User: A binder that lies against a strand has to satisfy exposed backbone groups while fitting its side chains among the neighbours. That is the problem at this site on a BspA family leucine-rich repeat surface protein from Enterocloster.

Target: MWSEMIVTLKPINIGALADWDTGNVTDMSSMFDGCSSLTDLNALINWDTSAVNNMKAMFNGISQLTDTSALNDWDILNTSNFTNMFLNCPSHPEFTKRPGTWDGNGTFIPSA

Starting binder: DIREDLLRIAKEVFDEVDIDDEEEIKRRLEERFEEALKRHGLSEDGPGEPVTVLVLVKYPDPKAGIEKIMNFQFNMLFKQ

Folding the sequences together gives this model.
Amino acid sequence: MWSEMIVTLKPINIGALADWDTGNVTDMSSMFDGCSSLTDLNALINWDTSAVNNMKAMFNGISQLTDTSALNDWDILNTSNFTNMFLNCPSHPEFTKRPGTWDGNGTFIPSA
Amino acid sequence: DIREDLLRIAKEVFDEVDIDDEEEIKRRLEERFEEALKRHGLSEDGPGEPVTVLVLVKYPDPKAGIEKIMNFQFNMLFKQ
């Protein structure tokens, strides 16, 4: 059955996510899609993302997200889908564990 | 408080409905969230900003021993 759940209203507060066990999560697609009032990703800084394959549109449309540096050290070596991950966002992280570039649609393009 | 009430409702719906039936989950959540918002004094005619409710749920997939995170968002016409 479900193992963890939060319900929140504006203003969106994701602080409880810091305690989630993410080591077996493979799909985080659209997780924060449309969360336009979200400004603080520090709850996610220590997430284990090493099993995640899909991050499509994960932060799409978060127009107030000016600081994404909490995500810089994420292990994203197993992620194959970054499509539109930060579409319509004013910023994106600079991943330290995988070389690549960002296109104009907020998609991370790992180095080929 | 209203957040605790919405969380209780969400837990009940996800216990009752198969995760694969997302349309039924959405339907039940929207209906019951509206009822809860009304119980807490919000109305469609209120002066404030419309409420957006976000549900994030982590779900085990027993077939693969993997997990996924699902997002459900409700742009309610009710105002705080």

How does this 80-residue minibinder sit?

Model: Its first strand pairs with the target from Ser3 to Thr8, its second runs along the target loop around Thr26, and its first helix covers target Trp2, Met5, Val7 and Leu9. Every structure here, and every gain, loss or tie, is a computational estimate rather than a measurement.

User: The starting binder is the current lead. Does a candidate with Leu54→Pro outperform it?

Model: No, it is predicted to underperform badly. Leu54, in the first strand, hydrogen bonds backbone to backbone with target Thr8 and rests against Ile12 and Cys35. With proline, no reliable complex emerges. Proline has no amide hydrogen to donate, so it probably disrupts the pairing.

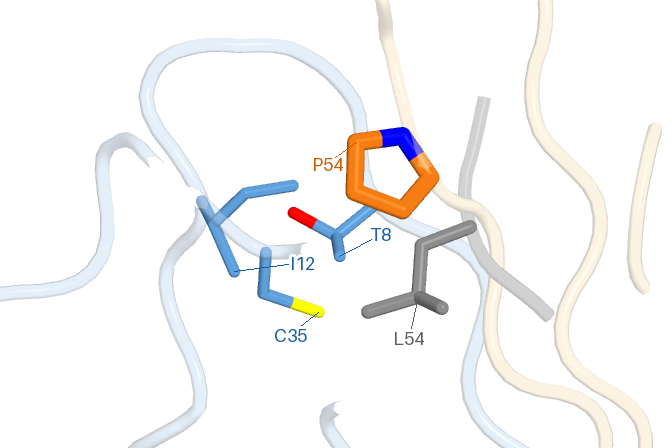
Leu54→Pro overlaid on the lead's pose near target Thr8, Ile12 and Cys35, with the old side chain gray, the new one orange and target residues blue. Here and below, any dashes link polar atoms that lie close in one sampled model; the text follows the consensus of the predictions, so the two can differ.

User: How would binding shift with Glu67→Leu?

Model: It would likely weaken. Glu67, in the second strand, hydrogen bonds to target Ser3, pairs with the backbone of Asn24 and Thr26, and leans on Val25. The leucine candidate has no dependable placement, so the cause is unclear.

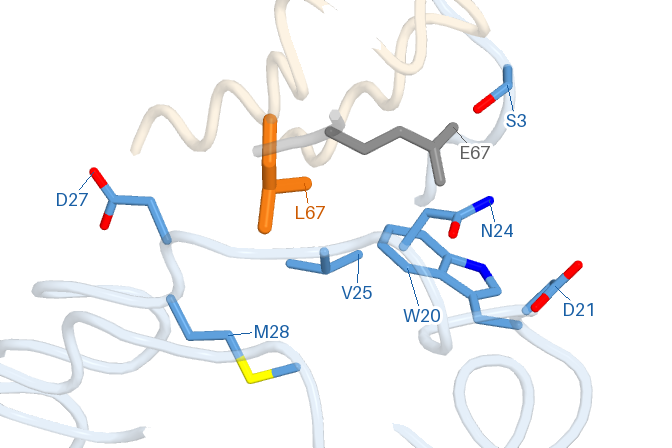
Glu67→Leu overlaid on the lead's pose near target Ser3, Asn24 and Val25.

User: Does Glu67→Lys bind more tightly or more loosely than the current lead?

Model: More loosely, by prediction. Lysine only grazes target Asp27 and keeps none of glutamate's contacts. Binder Ala10 settles against target Met5, but that apparently cannot make up for the loss.

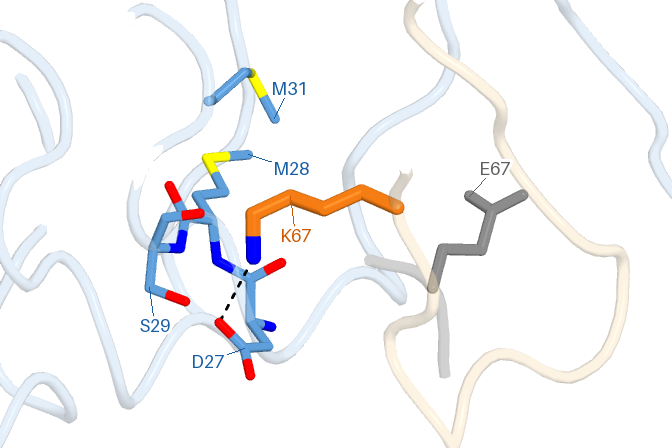
Glu67→Lys near target Asp27 and Met28, with the old binder laid onto the new pose.

User: Does Glu67→Arg beat the current lead?

Model: No, it is expected to fall short. Arginine pairs with the backbone of target Thr26 and Asp27, but gives up the Ser3 bond and the packing on Asn24 and Val25. Backbone pairing alone seems insufficient here.

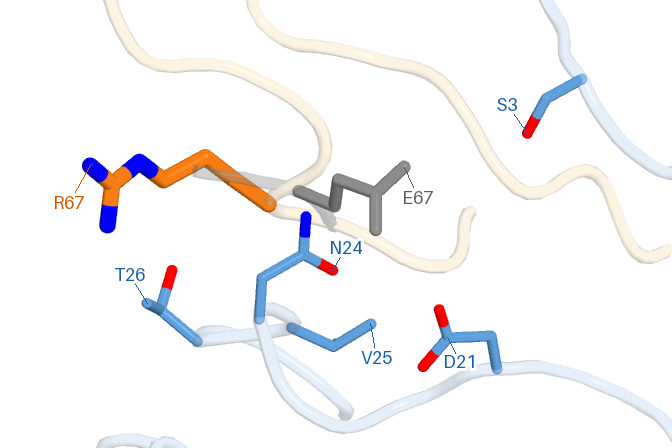
Glu67→Arg beside target Ser3, Asn24, Val25 and Thr26.

User: What would Val57→Lys do to binding?

Model: It would likely weaken it sharply. Val57, in the first strand, sits against target Trp2 and Met5, and with lysine the model finds no convincing arrangement. A charged amine is probably costly against that greasy pair.

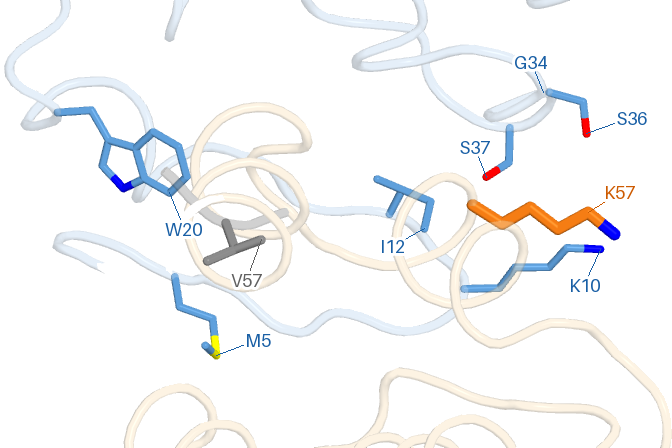
Val57→Lys overlaid on the lead's pose, with target Met5 and Trp20 among the residues drawn.

User: Is binding tighter or looser with Ala10→Ser?

Model: Neither; it is predicted to bind about as well. Both side chains only brush target Met5 and Val7 from the first helix, which may be why a hydroxyl is tolerated. The salt bridge from binder Lys58 to target Glu4 disappears without evident cost. The change is not kept.

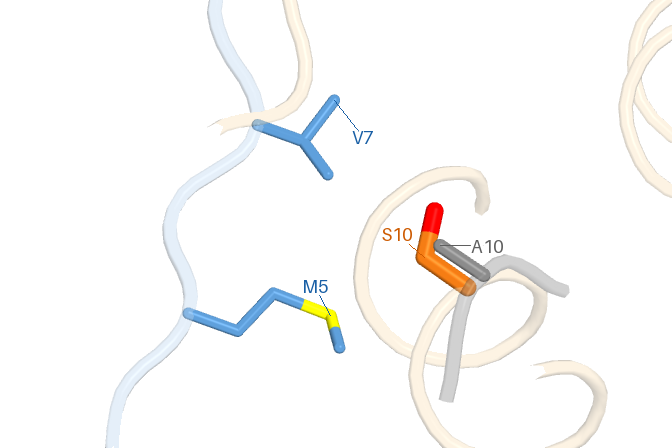
Ala10→Ser beside target Met5 and Val7.

User: Does Gln73→Ile outperform the current lead?

Model: No, it is computed to do far worse. Gln73, in the second strand, hydrogen bonds to the backbone of target Asp33. Isoleucine's side chain cannot do that, which may contribute to the lack of a credible complex.

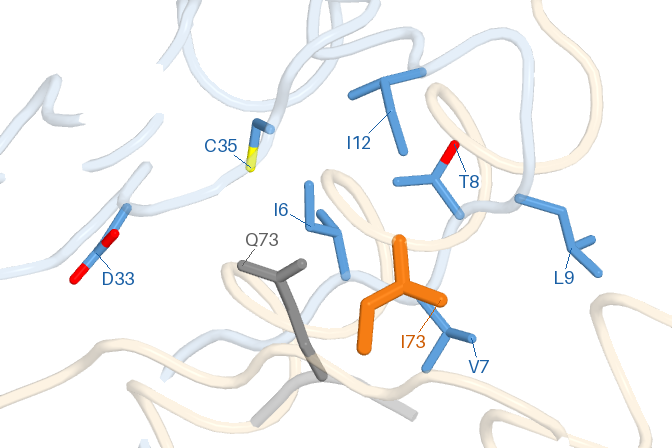
Gln73→Ile overlaid on the lead's pose, with target Ile12, Asp33 and Cys35.

User: How would binding respond to Arg3→Glu?

Model: It would probably not shift. Like arginine, glutamate lies against target Leu9 from the first helix, and it adds hydrogen bonds to Thr8 and the Leu9 backbone. Perhaps those bonds merely replace bonds to water. Arg3 stays.

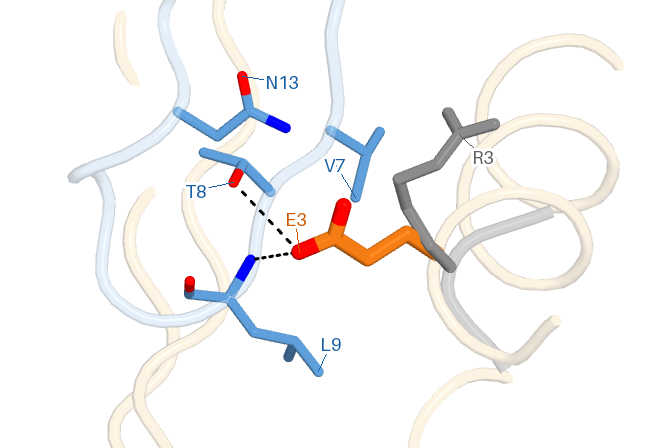
Arg3→Glu beside target Thr8 and Leu9.

User: Does Lys26→Glu + Gln73→Asn bind more tightly or more loosely?

Model: Neither, according to the prediction. Binder position 26, in the second helix, has no lasting target contact either way. Asn73 keeps the bond to the target's Asp33 backbone, consistent with an amide being useful there, while the first helix trades some contacts for others. Neither change is carried forward.

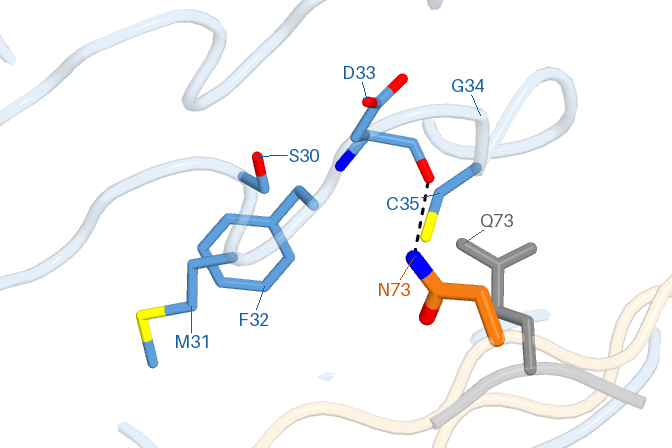
Gln73→Asn beside target Phe32, Asp33 and Gly34.

User: Does Leu54→Ile do better than the current lead?

Model: Yes, it is predicted to outperform, and becomes the current lead. Isoleucine keeps the pairing with target Thr8 but lets go of Ile12 and Cys35. Elsewhere, binder Leu7 reaches target Ile6, and binder Val55 reaches target Met5. Side chains branched at the beta carbon favor strands, so isoleucine may steady the geometry that proline presumably disrupts.

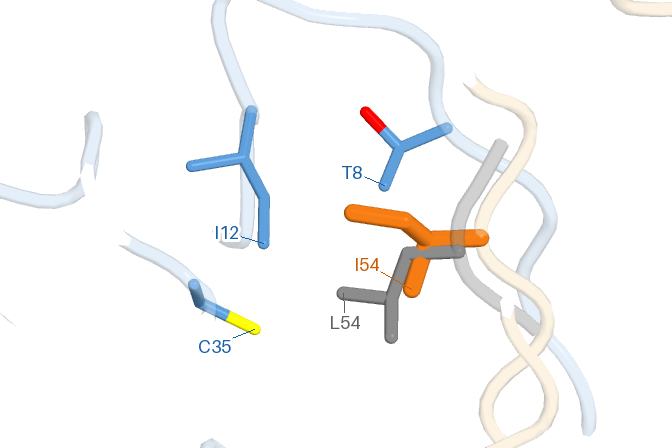
Leu54→Ile beside target Thr8, Ile12 and Cys35.

User: How would binding shift with Leu56→Tyr?

Model: It would likely weaken. Leu56, in the first strand, pairs with target Ile6 and nestles against Leu17 and Met31. Tyrosine keeps all that, reaches target Thr8, Ile12, Trp20 and Phe32, and hydrogen bonds to the Met31 backbone. However, binder Phe14, Ile54 and Ile69 lose packing on target Trp2, Thr8 and Met28, respectively. The bulky ring may pry its neighbours away.

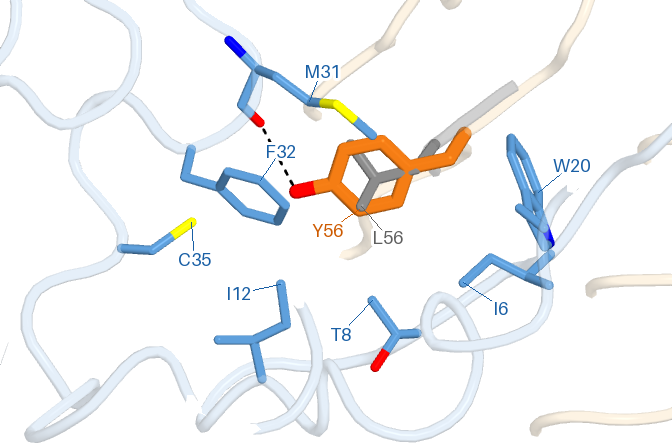
Leu56→Tyr among target Ile6, Trp20, Met31 and Phe32.

User: Is Val53→Gln tighter or looser than the current lead?

Model: Much looser, as modelled. Val53, in the first strand, lies against target Leu9, and the glutamine candidate finds no trustworthy fit. Glutamine is polar and less inclined to form strands, and either could matter.

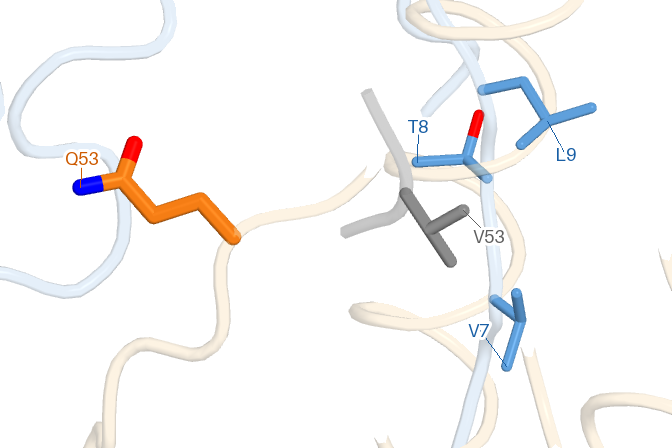
Val53→Gln overlaid on the lead's pose near target Val7, Thr8 and Leu9.

User: Does Lys58→Tyr outperform the current lead?

Model: No, it is expected to underperform by a wide margin. Lys58, in the first strand, pairs with target Ser3 and Glu4, stretches across Trp20 and Val25, and hydrogen bonds to the Asp21 backbone. Tyrosine yields no reliable complex, possibly because its rigid ring is too large for that space.

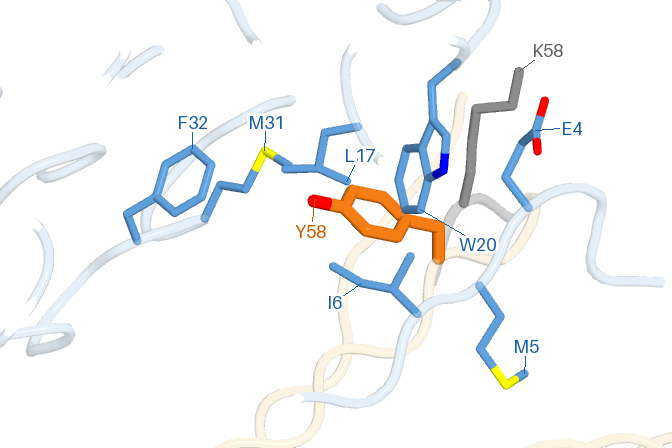
Lys58→Tyr overlaid on the lead's pose near target Glu4, Ile6 and Trp20.

User: What would Glu67→Ile do to binding?

Model: It would probably strengthen it, and this candidate becomes the current lead. Isoleucine drops the bond to target Ser3 but keeps the packing on Asn24 and Val25, and pairs with the backbone of Thr26 and Asp27. Binder Thr52 also pairs with target Lys10.

Arginine makes the same Thr26 and Asp27 bonds without the packing. Since leucine fares poorly too, a beta-branched shape seems to matter more than greasiness, although those earlier candidates also lack Ile54.

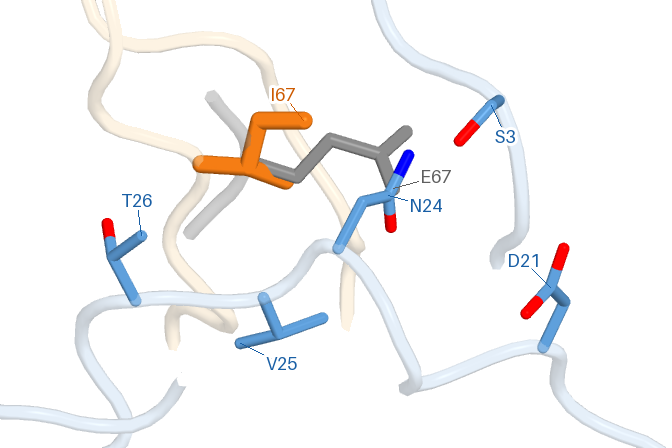
Glu67→Ile beside target Ser3, Asn24, Val25 and Thr26.

User: Does Ile2→Tyr + Lys58→Ile bind more tightly or more loosely?

Model: More tightly, by prediction, so both changes enter the current lead. In the first helix, Tyr2 rests on target Leu9, which Ile2 hardly reaches. Ile58 keeps the strand pairing and the packing on target Trp20 and Val25, while shedding lysine's salt bridge to Glu4 and bonds to Asp21 and Asn24. Those polar links look dispensable, but the gain cannot be assigned to either change alone.

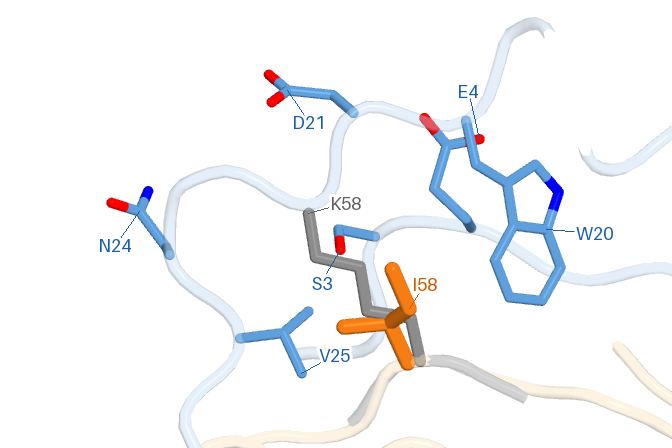
Lys58→Ile beside target Glu4, Trp20 and Val25.

User: Does Val55→Met beat the current lead?

Model: No, it is predicted to fall far behind. Val55, in the first strand, sits against target Val7, and methionine leaves the complex without a dependable model. Both are nonpolar, so the extra length or lost branching is the likelier problem.

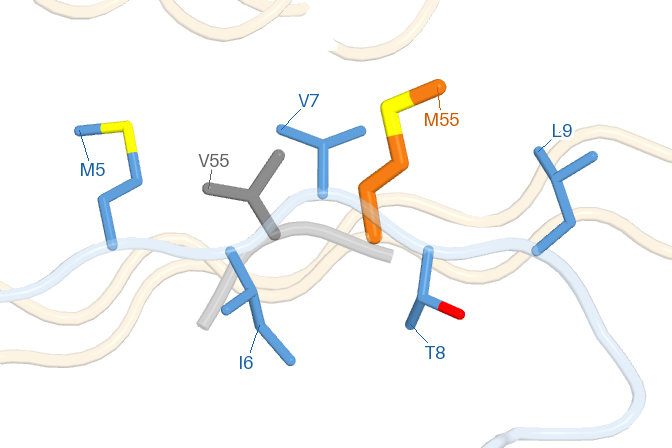
Val55→Met overlaid on the lead's pose near target Met5, Ile6 and Val7.

User: How would binding shift with Ile69→Lys?

Model: It would likely weaken greatly. Ile69, in the second strand, pairs with target Asp27 and fits among Trp20, Val25, Met28, Met31 and Trp47. No convincing fit emerges with lysine, plausibly because it would bury a charge in that hydrophobic cluster.

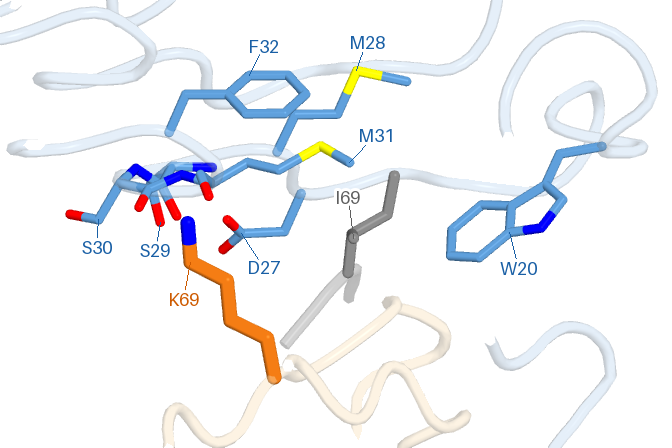
Ile69→Lys overlaid on the lead's pose near target Trp20, Met28 and Met31.

User: Is binding tighter or looser with Gly65→Leu?

Model: Far looser, as computed. Gly65, in the second strand, has no persistent target contact, so contacts do not explain why the leucine candidate lacks a credible placement. The binder may need glycine's small size or backbone freedom there.

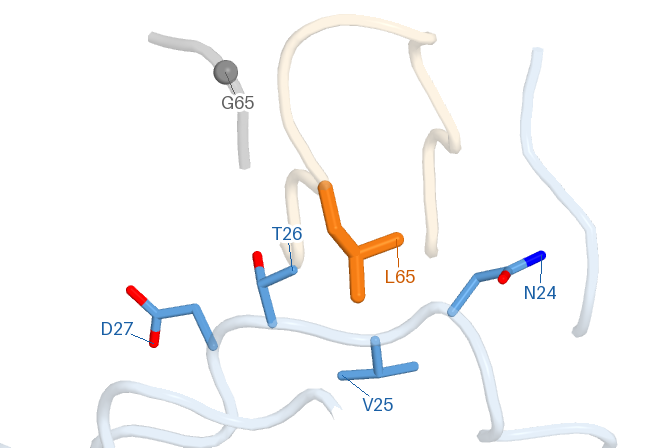
Gly65→Leu overlaid on the lead's pose near target Asn24, Val25 and Thr26.

User: Which design comes out best, and what does this target want?

Model: The best carries Ile2→Tyr + Leu54→Ile + Lys58→Ile + Glu67→Ile. It is predicted to bind far better than the starting binder, with a confidently modelled interface.

Final binder: DYREDLLRIAKEVFDEVDIDDEEEIKRRLEERFEEALKRHGLSEDGPGEPVTVIVLVIYPDPKAGIIKIMNFQFNMLFKQ

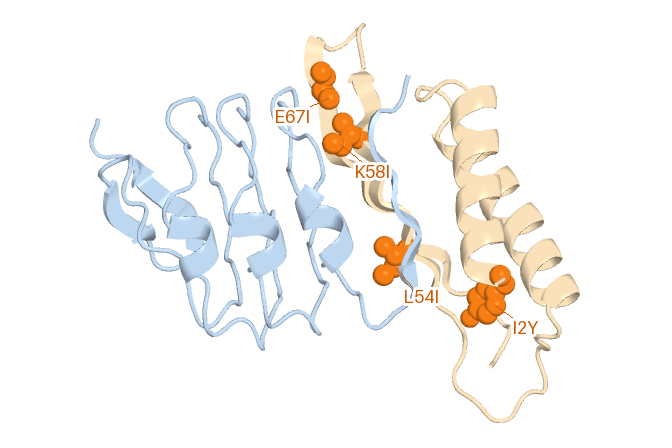
The whole final complex, with the target pale blue, the binder pale orange and side chains that differ from the start as orange spheres.

The predictions favor strands that pair with the target's backbone and present compact, nonpolar side chains. In the first strand, binder Ile54, Leu56 and Ile58 pair with the target from Thr8 back to Ser3, while binder Val53, Val55 and Val57 cover target Leu9, Val7, Met5 and Trp2. In the second, binder Ile67 lies on target Asn24 and Val25, and binder Ile69 fills the cluster around target Trp20 and Met31.

They also favor keeping binder Gly65, an amide at 73, and the helix that covers the target's strand. That helix tolerates serine at 10 and glutamate at 3, while its Tyr2 is supported only together with Ile58.

On the binder, the predictions argue against proline at 54, lysine at 57 or 69, tyrosine at 56 or 58, glutamine at 53, methionine at 55, and leucine, lysine or arginine at 67. Overall, they favor side chains that suit the strand and fit the space over ones that simply touch more of the target.